The target was a glyoxalase/bleomycin resistance protein/dioxygenase superfamily protein from Bacteroidota.

Target sequence: MSRIPEAITFFETHFGFTCVEVKGDAALAVLRGADGFILVLMRAKEQPLYPKFFHIGFLQQDAAAVDYIFEQLNNDPALQPEKPGKIRDTYGFYFYFDTLMIEISCPQPV

Starting minibinder: MKKLLSIDKSYHTLIAELDDDGDIQIEIRPKNSNVFIHFAVSLNDKNEVEVEQGPGLNIPPGSIMPLDEFLERLKRV

Structure prediction before any mutation:
Amino acid sequence: MSRIPEAITFFETHFGFTCVEVKGDAALAVLRGADGFILVLMRAKEQPLYPKFFHIGFLQQDAAAVDYIFEQLNNDPALQPEKPGKIRDTYGFYFYFDTLMIEISCPQPV
Amino acid sequence: MKKLLSIDKSYHTLIAELDDDGDIQIEIRPKNSNVFIHFAVSLNDKNEVEVEQGPGLNIPPGSIMPLDEFLERLKRV
């Protein structure tokens, strides 16, 4: 990840994270979610090689929650999230923050 | 989708499923969180897994191994 300060702001704004530590002039940042999840952001000099279809996801309780987050992210022209739809056995959408793919989805009956 | 592995560990769960296109879909969920990590690896026609990149899997990039061996390694994640 190449834009650590912007990433800190993004995750704090949209996903309820709190930045608890920054090291090396923003070369590394530690974020904590409201549920205690720890996300470590590290600066990479080169584009990282991600595994096939690599992404992180934020599971939501229902489709209304997914739609709400979509509308919030769709207000930012830089993000351009995909319209929510069927993802295998879930309802949700993908978008990219920098080179990182992120999924927002909820369970639904198959 | 065919379930290949379902592990419940102290700090996370891991599920691996074979899809209809021949990819193994892997999802890791830390416990007590709505966050998850998802990626895929390819299964070739010799029933071998081709791992192009596997950070945190303790598997060298470009590794090819039998499916059963790959699943045993996932149990250690």
């Amino acid at each position: 990840m190449s834009r650590i300060p912007e990433a800190i702001t993004f995750f704090e704004t949209h996903f309820g994270f709190t930045c608890v530590e920054v090291k090396g002039d923003a070369a590394l940042a530690v974020l904590r979610g409201a549920d205690g999840f720890i996300l470590v952001l590290m600066r990479a000099k080169e584009q990282p090689l991600y595994p096939k279809f690599f992404h992180i996801g934020f599971l939501q309780q229902d489709a209304a929650a997914v739609d709400y987050i979509f509308e919030q992210l769709n207000n930012d022209p830089a993000l351009q999230p995909e319209k929510p739809g069927k993802i295998r056995d879930t309802y949700g959408f993908y978008f990219y923050f920098d080179t990182l793919m992120i999924e927002i989805s909820c369970p639904q009956p198959v | 989708m065919k379930k290949l592995l379902s592990i419940d560990k102290s700090y996370h769960t891991l599920i691996a499923e074979l899809d209809d296109d021949g990819d193994i879909q892997i999802e890791i969920r830390p416990k007590n969180s709505n966050v998850f990590i998802h990626f895929a690896v390819s299964l070739n026609d010799k029933n071998e897994v081709e791992v192009e990149q596997g950070p945190g899997l303790n598997i060298p990039p470009g590794s090819i191994m039998p499916l059963d061996e790959f699943l045993e390694r996932l149990k250690r994640v």

Every structure and effect on binding described here was computed, not measured.

Step 1 paired the binder swaps S42Q and Q53P and left the rank unchanged, so neither was kept. On strand 4, Q42 lost serine's hydrogen bond to target K52, while loop residue P53 only grazed target P51. Binder E52 replaced P55 against that proline, perhaps compensating.

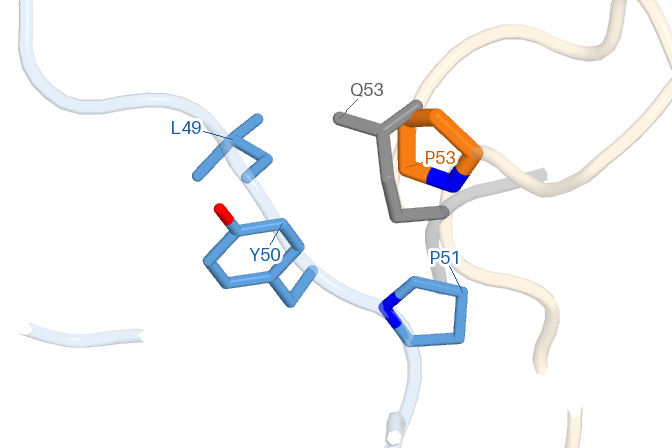
Q53P near target L49, Y50 and P51, with the old side chain gray, the new one orange and target residues blue. Throughout, dashed lines are the polar contacts of just the one model drawn; the text counts only contacts that most of the models share.

Step 2, N34F with F36M, ranked level with the start and was set aside. In its loop, F34 traded packing against target L59 for F17, D35 and F58, while M36 on strand 4 lost contact with target E103. Backbone pairing with target L59 and G57 survived, which may explain the tolerance.

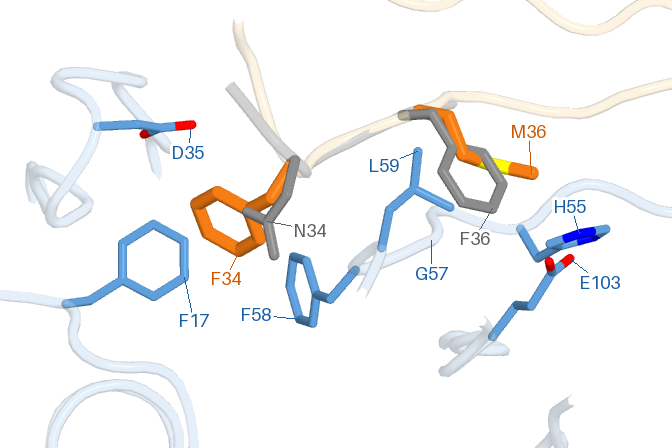
N34F and F36M among target F17, D35, G57, F58, L59 and E103.

N34L and V35L, in step 3, made no appreciable difference and were dropped. L34 gave up asparagine's hydrogen bond to target L59 but kept the backbone pairing. On strand 4, L35 met the same target rings as valine, F37 and F58, apparently an even hydrophobic exchange.

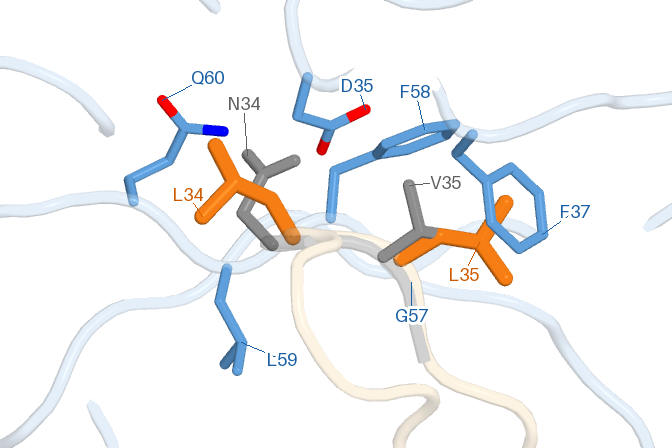
N34L and V35L beside target D35, F37, F58 and L59.

Step 4 combined N32R and A40W for a predicted loss, and the start stood. Binder N32 had only brushed target D35, whereas A40 had paired with the target's K52 backbone and nestled against K52 and F53. Tryptophan may have been too bulky there, but the variant could not be placed reliably, leaving the cause uncertain.

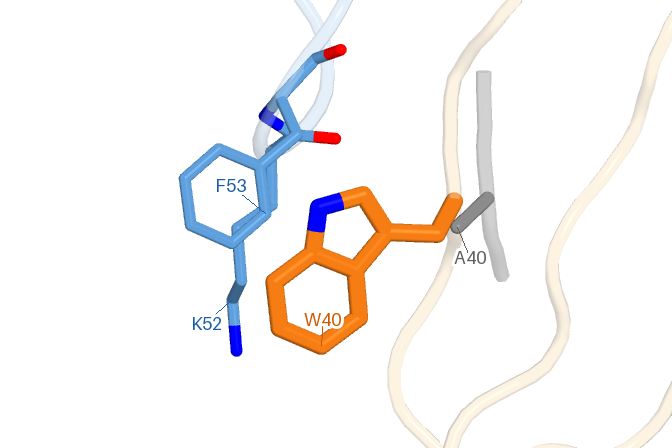
A40W with target K52 and F53.

Three strand 4 swaps, H38I, F39I and A40K, produced a tie in step 5 and were not retained. I38 still paired with target H55, I39 held target F54 but released P51, and K40 touched only target F53. Even losing binder D23's salt bridge to target K52 carried no evident net cost.

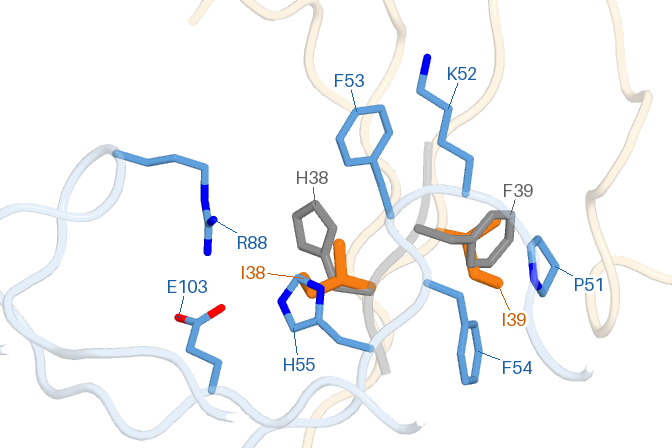
H38I and F39I alongside target P51, F53, F54 and H55.

In step 6, H38Q and Q53M ranked about the same as the start, which remained the best design so far. Q38 preserved histidine's contacts with target H55. M53 added target L49 to its P51 contact, and binder M1 met target R88, without predicted benefit.

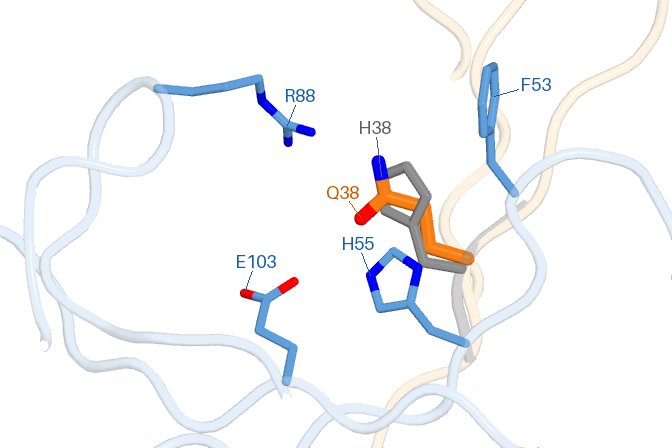
H38Q near target F53, H55, R88 and E103.

Step 7 tried F36Y and H38Y, with no predicted change, and neither was adopted. Y36 hydrogen-bonded to target E103 where phenylalanine had rested against it, and Y38 reached target R88 while holding H55. The new hydrogen bond may only have repaid the cost of displacing water.

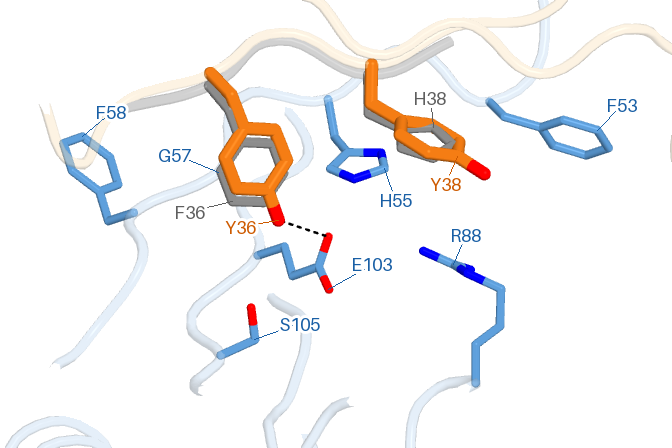
F36Y and H38Y among target H55, G57, R88 and E103.

Q25H and Q53R brought a predicted gain in step 8, and both were carried forward. On strand 3, H25 settled against target F53, which glutamine had scarcely reached. R53 kept the contact with target P51, lay along L49 and hydrogen-bonded to its backbone. Binder D23 also gained target F53, and binder M1 met R88. Fuller coverage of the target's L49–F53 loop plausibly helped, though neither swap was tested alone.

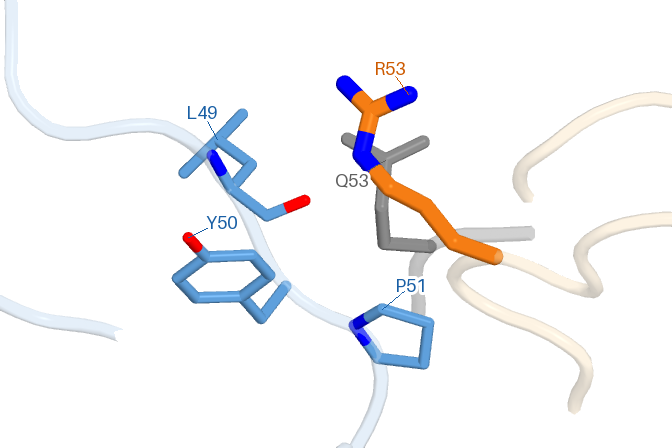
Q53R beside target L49, Y50 and P51.

Step 9 added Y11K, S42T and P55I and ranked higher, becoming the best design so far. Loop position 11 had no lasting target contact with either residue, T42 kept the hydrogen bond to target K52, and I55 lay against target P51 as proline had. Binder N34 lost a backbone hydrogen bond to target D35. These contacts did not explain the gain.

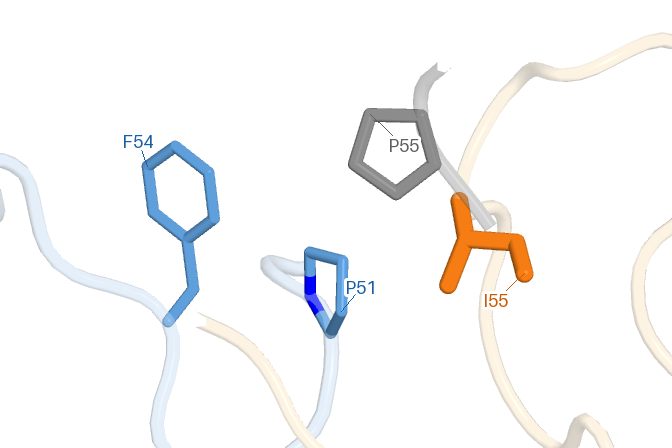
P55I near target P51 and F54.

With D23I, N32K and T42Y, step 10 suffered a large predicted loss and was discarded. I23 on strand 3 kept target F53 but could not form aspartate's salt bridge to K52. Y42 lost the hydrogen bond to that lysine, and binder A40 stopped packing against it. K32, like asparagine, hardly met target D35. The salt bridge and hydrogen bond had each been lost harmlessly in separate steps, so releasing several holds on K52 together was a plausible cause.

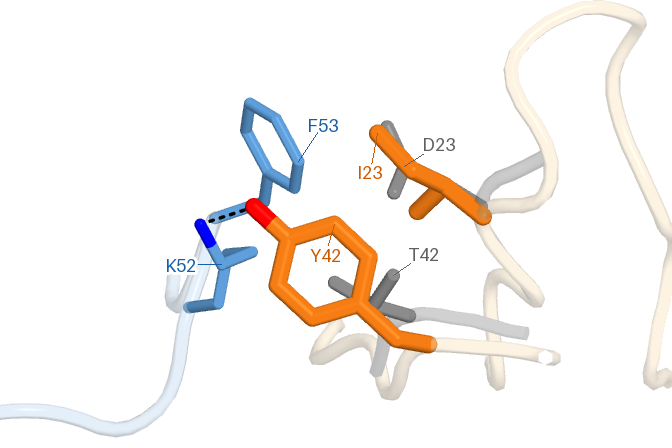
D23I and T42Y with target K52 and F53.

Step 11, R29F plus H38Y, ranked far lower and was rejected. The binder shifted: F29 on strand 3 lost arginine's faint contact with target L59, and Y38 abandoned backbone pairing with target H55 to lie against F53. Binder I37 also left target F54. Disrupted strand pairing probably mattered, but H38Y had been tolerated in step 7, pointing to R29F or the changed context.

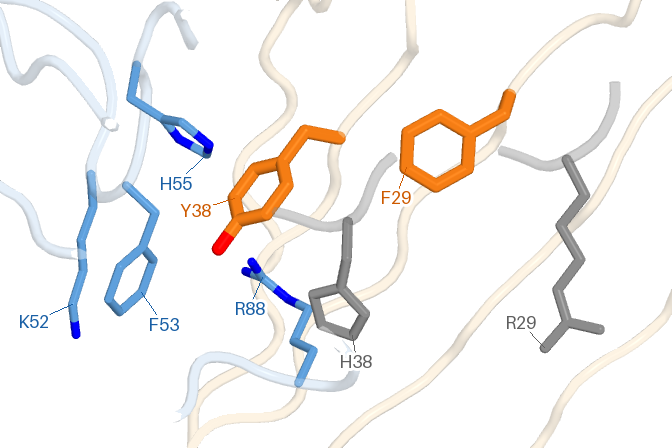
H38Y and R29F near target F53, H55 and R88, with the old binder overlaid on the new pose.

V35T and D68K gave a predicted loss in step 12 and went no further. T35 still touched target F37 and F58, but a hydroxyl may have suited those nonpolar rings less than valine's methyl. Helix position 68 made no steady target contact, although its charge reversal could have affected the binder itself.

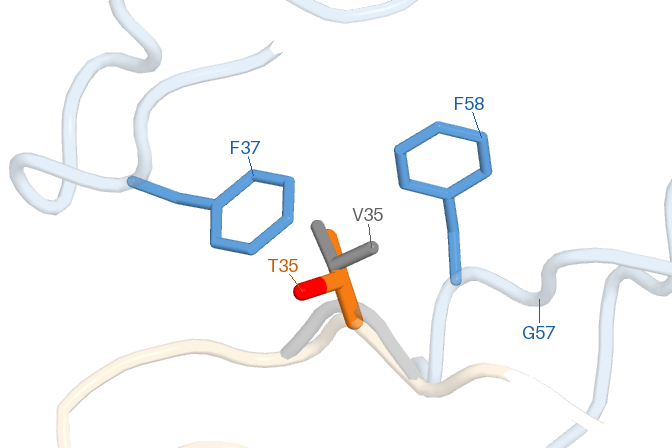
V35T beside target F37, G57 and F58.

Step 13 introduced N34W, F36Q and F39M and ranked below the best design so far, which stayed in place. W34 spread onto target F15, D35 and Q60, and M39 touched target P51 as well as F54. However, Q36 lost target E103 and binder S33 came off target F37. Added contacts seemingly failed to offset the disturbed packing, though no single swap could be blamed.

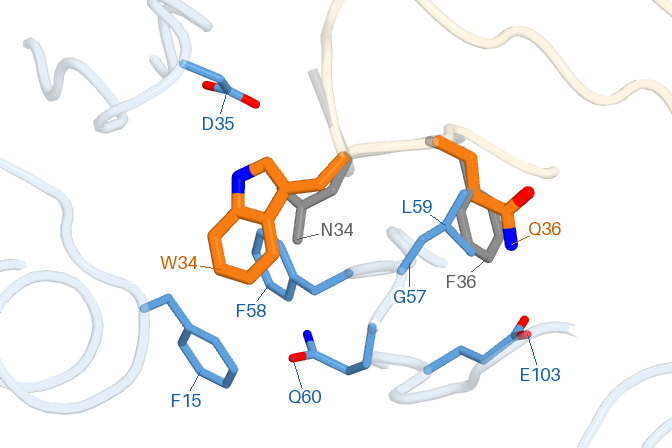
N34W and F36Q among target F15, D35, L59, Q60 and E103.

For N34L and H38L, step 14 returned a large predicted loss, and both were dropped. The leucines kept backbone pairing with target L59 and H55, but asparagine's extra hydrogen bond to L59 disappeared. Binder E27 lost a salt bridge to target R88, along with an unfavorable approach to target E103. Since N34L and other position 38 swaps had been tolerated on the starting design, the lost salt bridge or a greater need for H38 in this background were possible explanations.

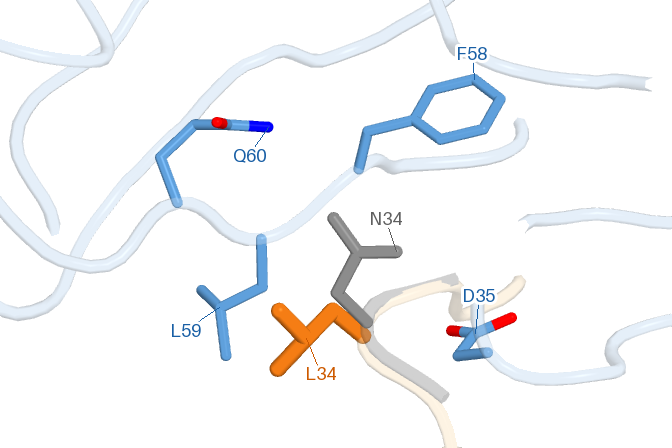
N34L near target D35, F58, L59 and Q60.

In step 15, V35A with A40I ranked lower and was not kept. A35 still reached target F37 and F58, with less hydrophobic surface to offer. I40 retained alanine's contacts, but binder D23 stopped packing against target K52 and F53, and binder H25 also left F53. This suggested crowding by the branched side chain, though either swap could have contributed.

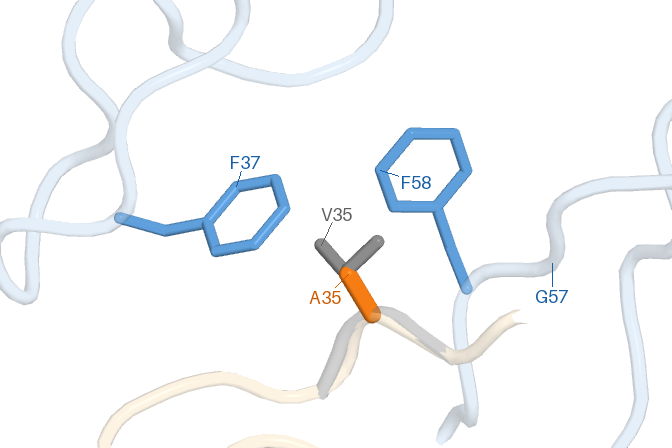
V35A with target F37, G57 and F58.

H12F and G54Q yielded a predicted gain in step 16 and were retained. Position 12 on strand 2 stayed clear of the target, and loop residue Q54 only skimmed target P51, as glycine had. Binder E27 no longer sat near the like-charged target E103, but that had also happened in losing steps, so the contacts offered no clear explanation.

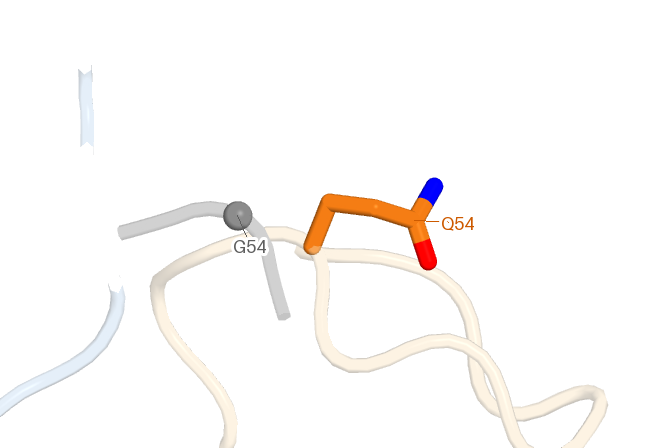
G54Q, with no target residue close enough to be drawn.

Step 17, I15V with D68E, ranked higher, and both swaps were kept. Neither position, on strand 2 and the helix respectively, touched the target steadily before or after, and binder F36 lost its contact with target L59. The interface did not account for the gain, which may have arisen within the binder's fold.

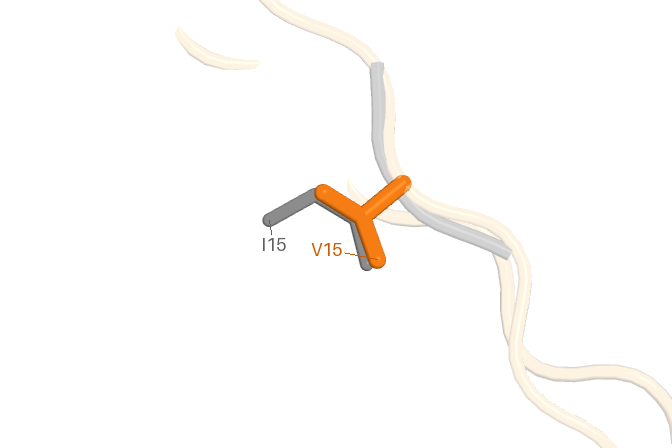
I15V, with no target residue near enough to show.

The best design overall carried Y11K, H12F, I15V, Q25H, S42T, Q53R, G54Q, P55I and D68E. It ranked far higher than the start and had a confidently predicted interface.

Final sequence: MKKLLSIDKSKFTLVAELDDDGDIHIEIRPKNSNVFIHFAVTLNDKNEVEVERQIGLNIPPGSIMPLEEFLERLKRV

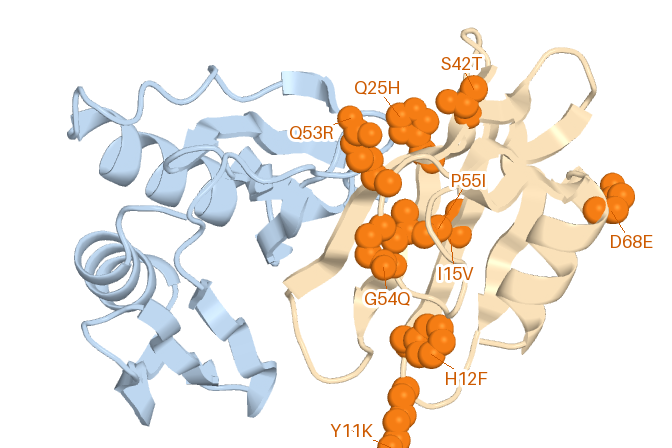
The whole final complex, with the target pale blue, the binder pale orange and side chains that differ from the start as orange spheres.

For this target, the predictions favored a binder whose backbone at N34, F36, H38 and A40 paired with target L59, G57, H55 and K52. Around that strand they favored nonpolar side chains: P30 against target F37, valine or leucine at 35 against target F37 and F58, and I37 and F39 against target F54. Target K52 was well served by an acid at binder position 23, a small hydroxyl residue at 42 and a compact alanine at 40. Binder H25 and R53, as a pair, extended coverage to target F53 and L49, with I55 resting on target P51.

The combinations to avoid, by these predictions, were those that stripped several contacts from target K52, broke the pairing with target H55, made binder position 35 smaller or polar, or put tryptophan or isoleucine at 40. Replacing binder H38 never accompanied a gain, and neither did large aromatics at 34, despite their wider reach.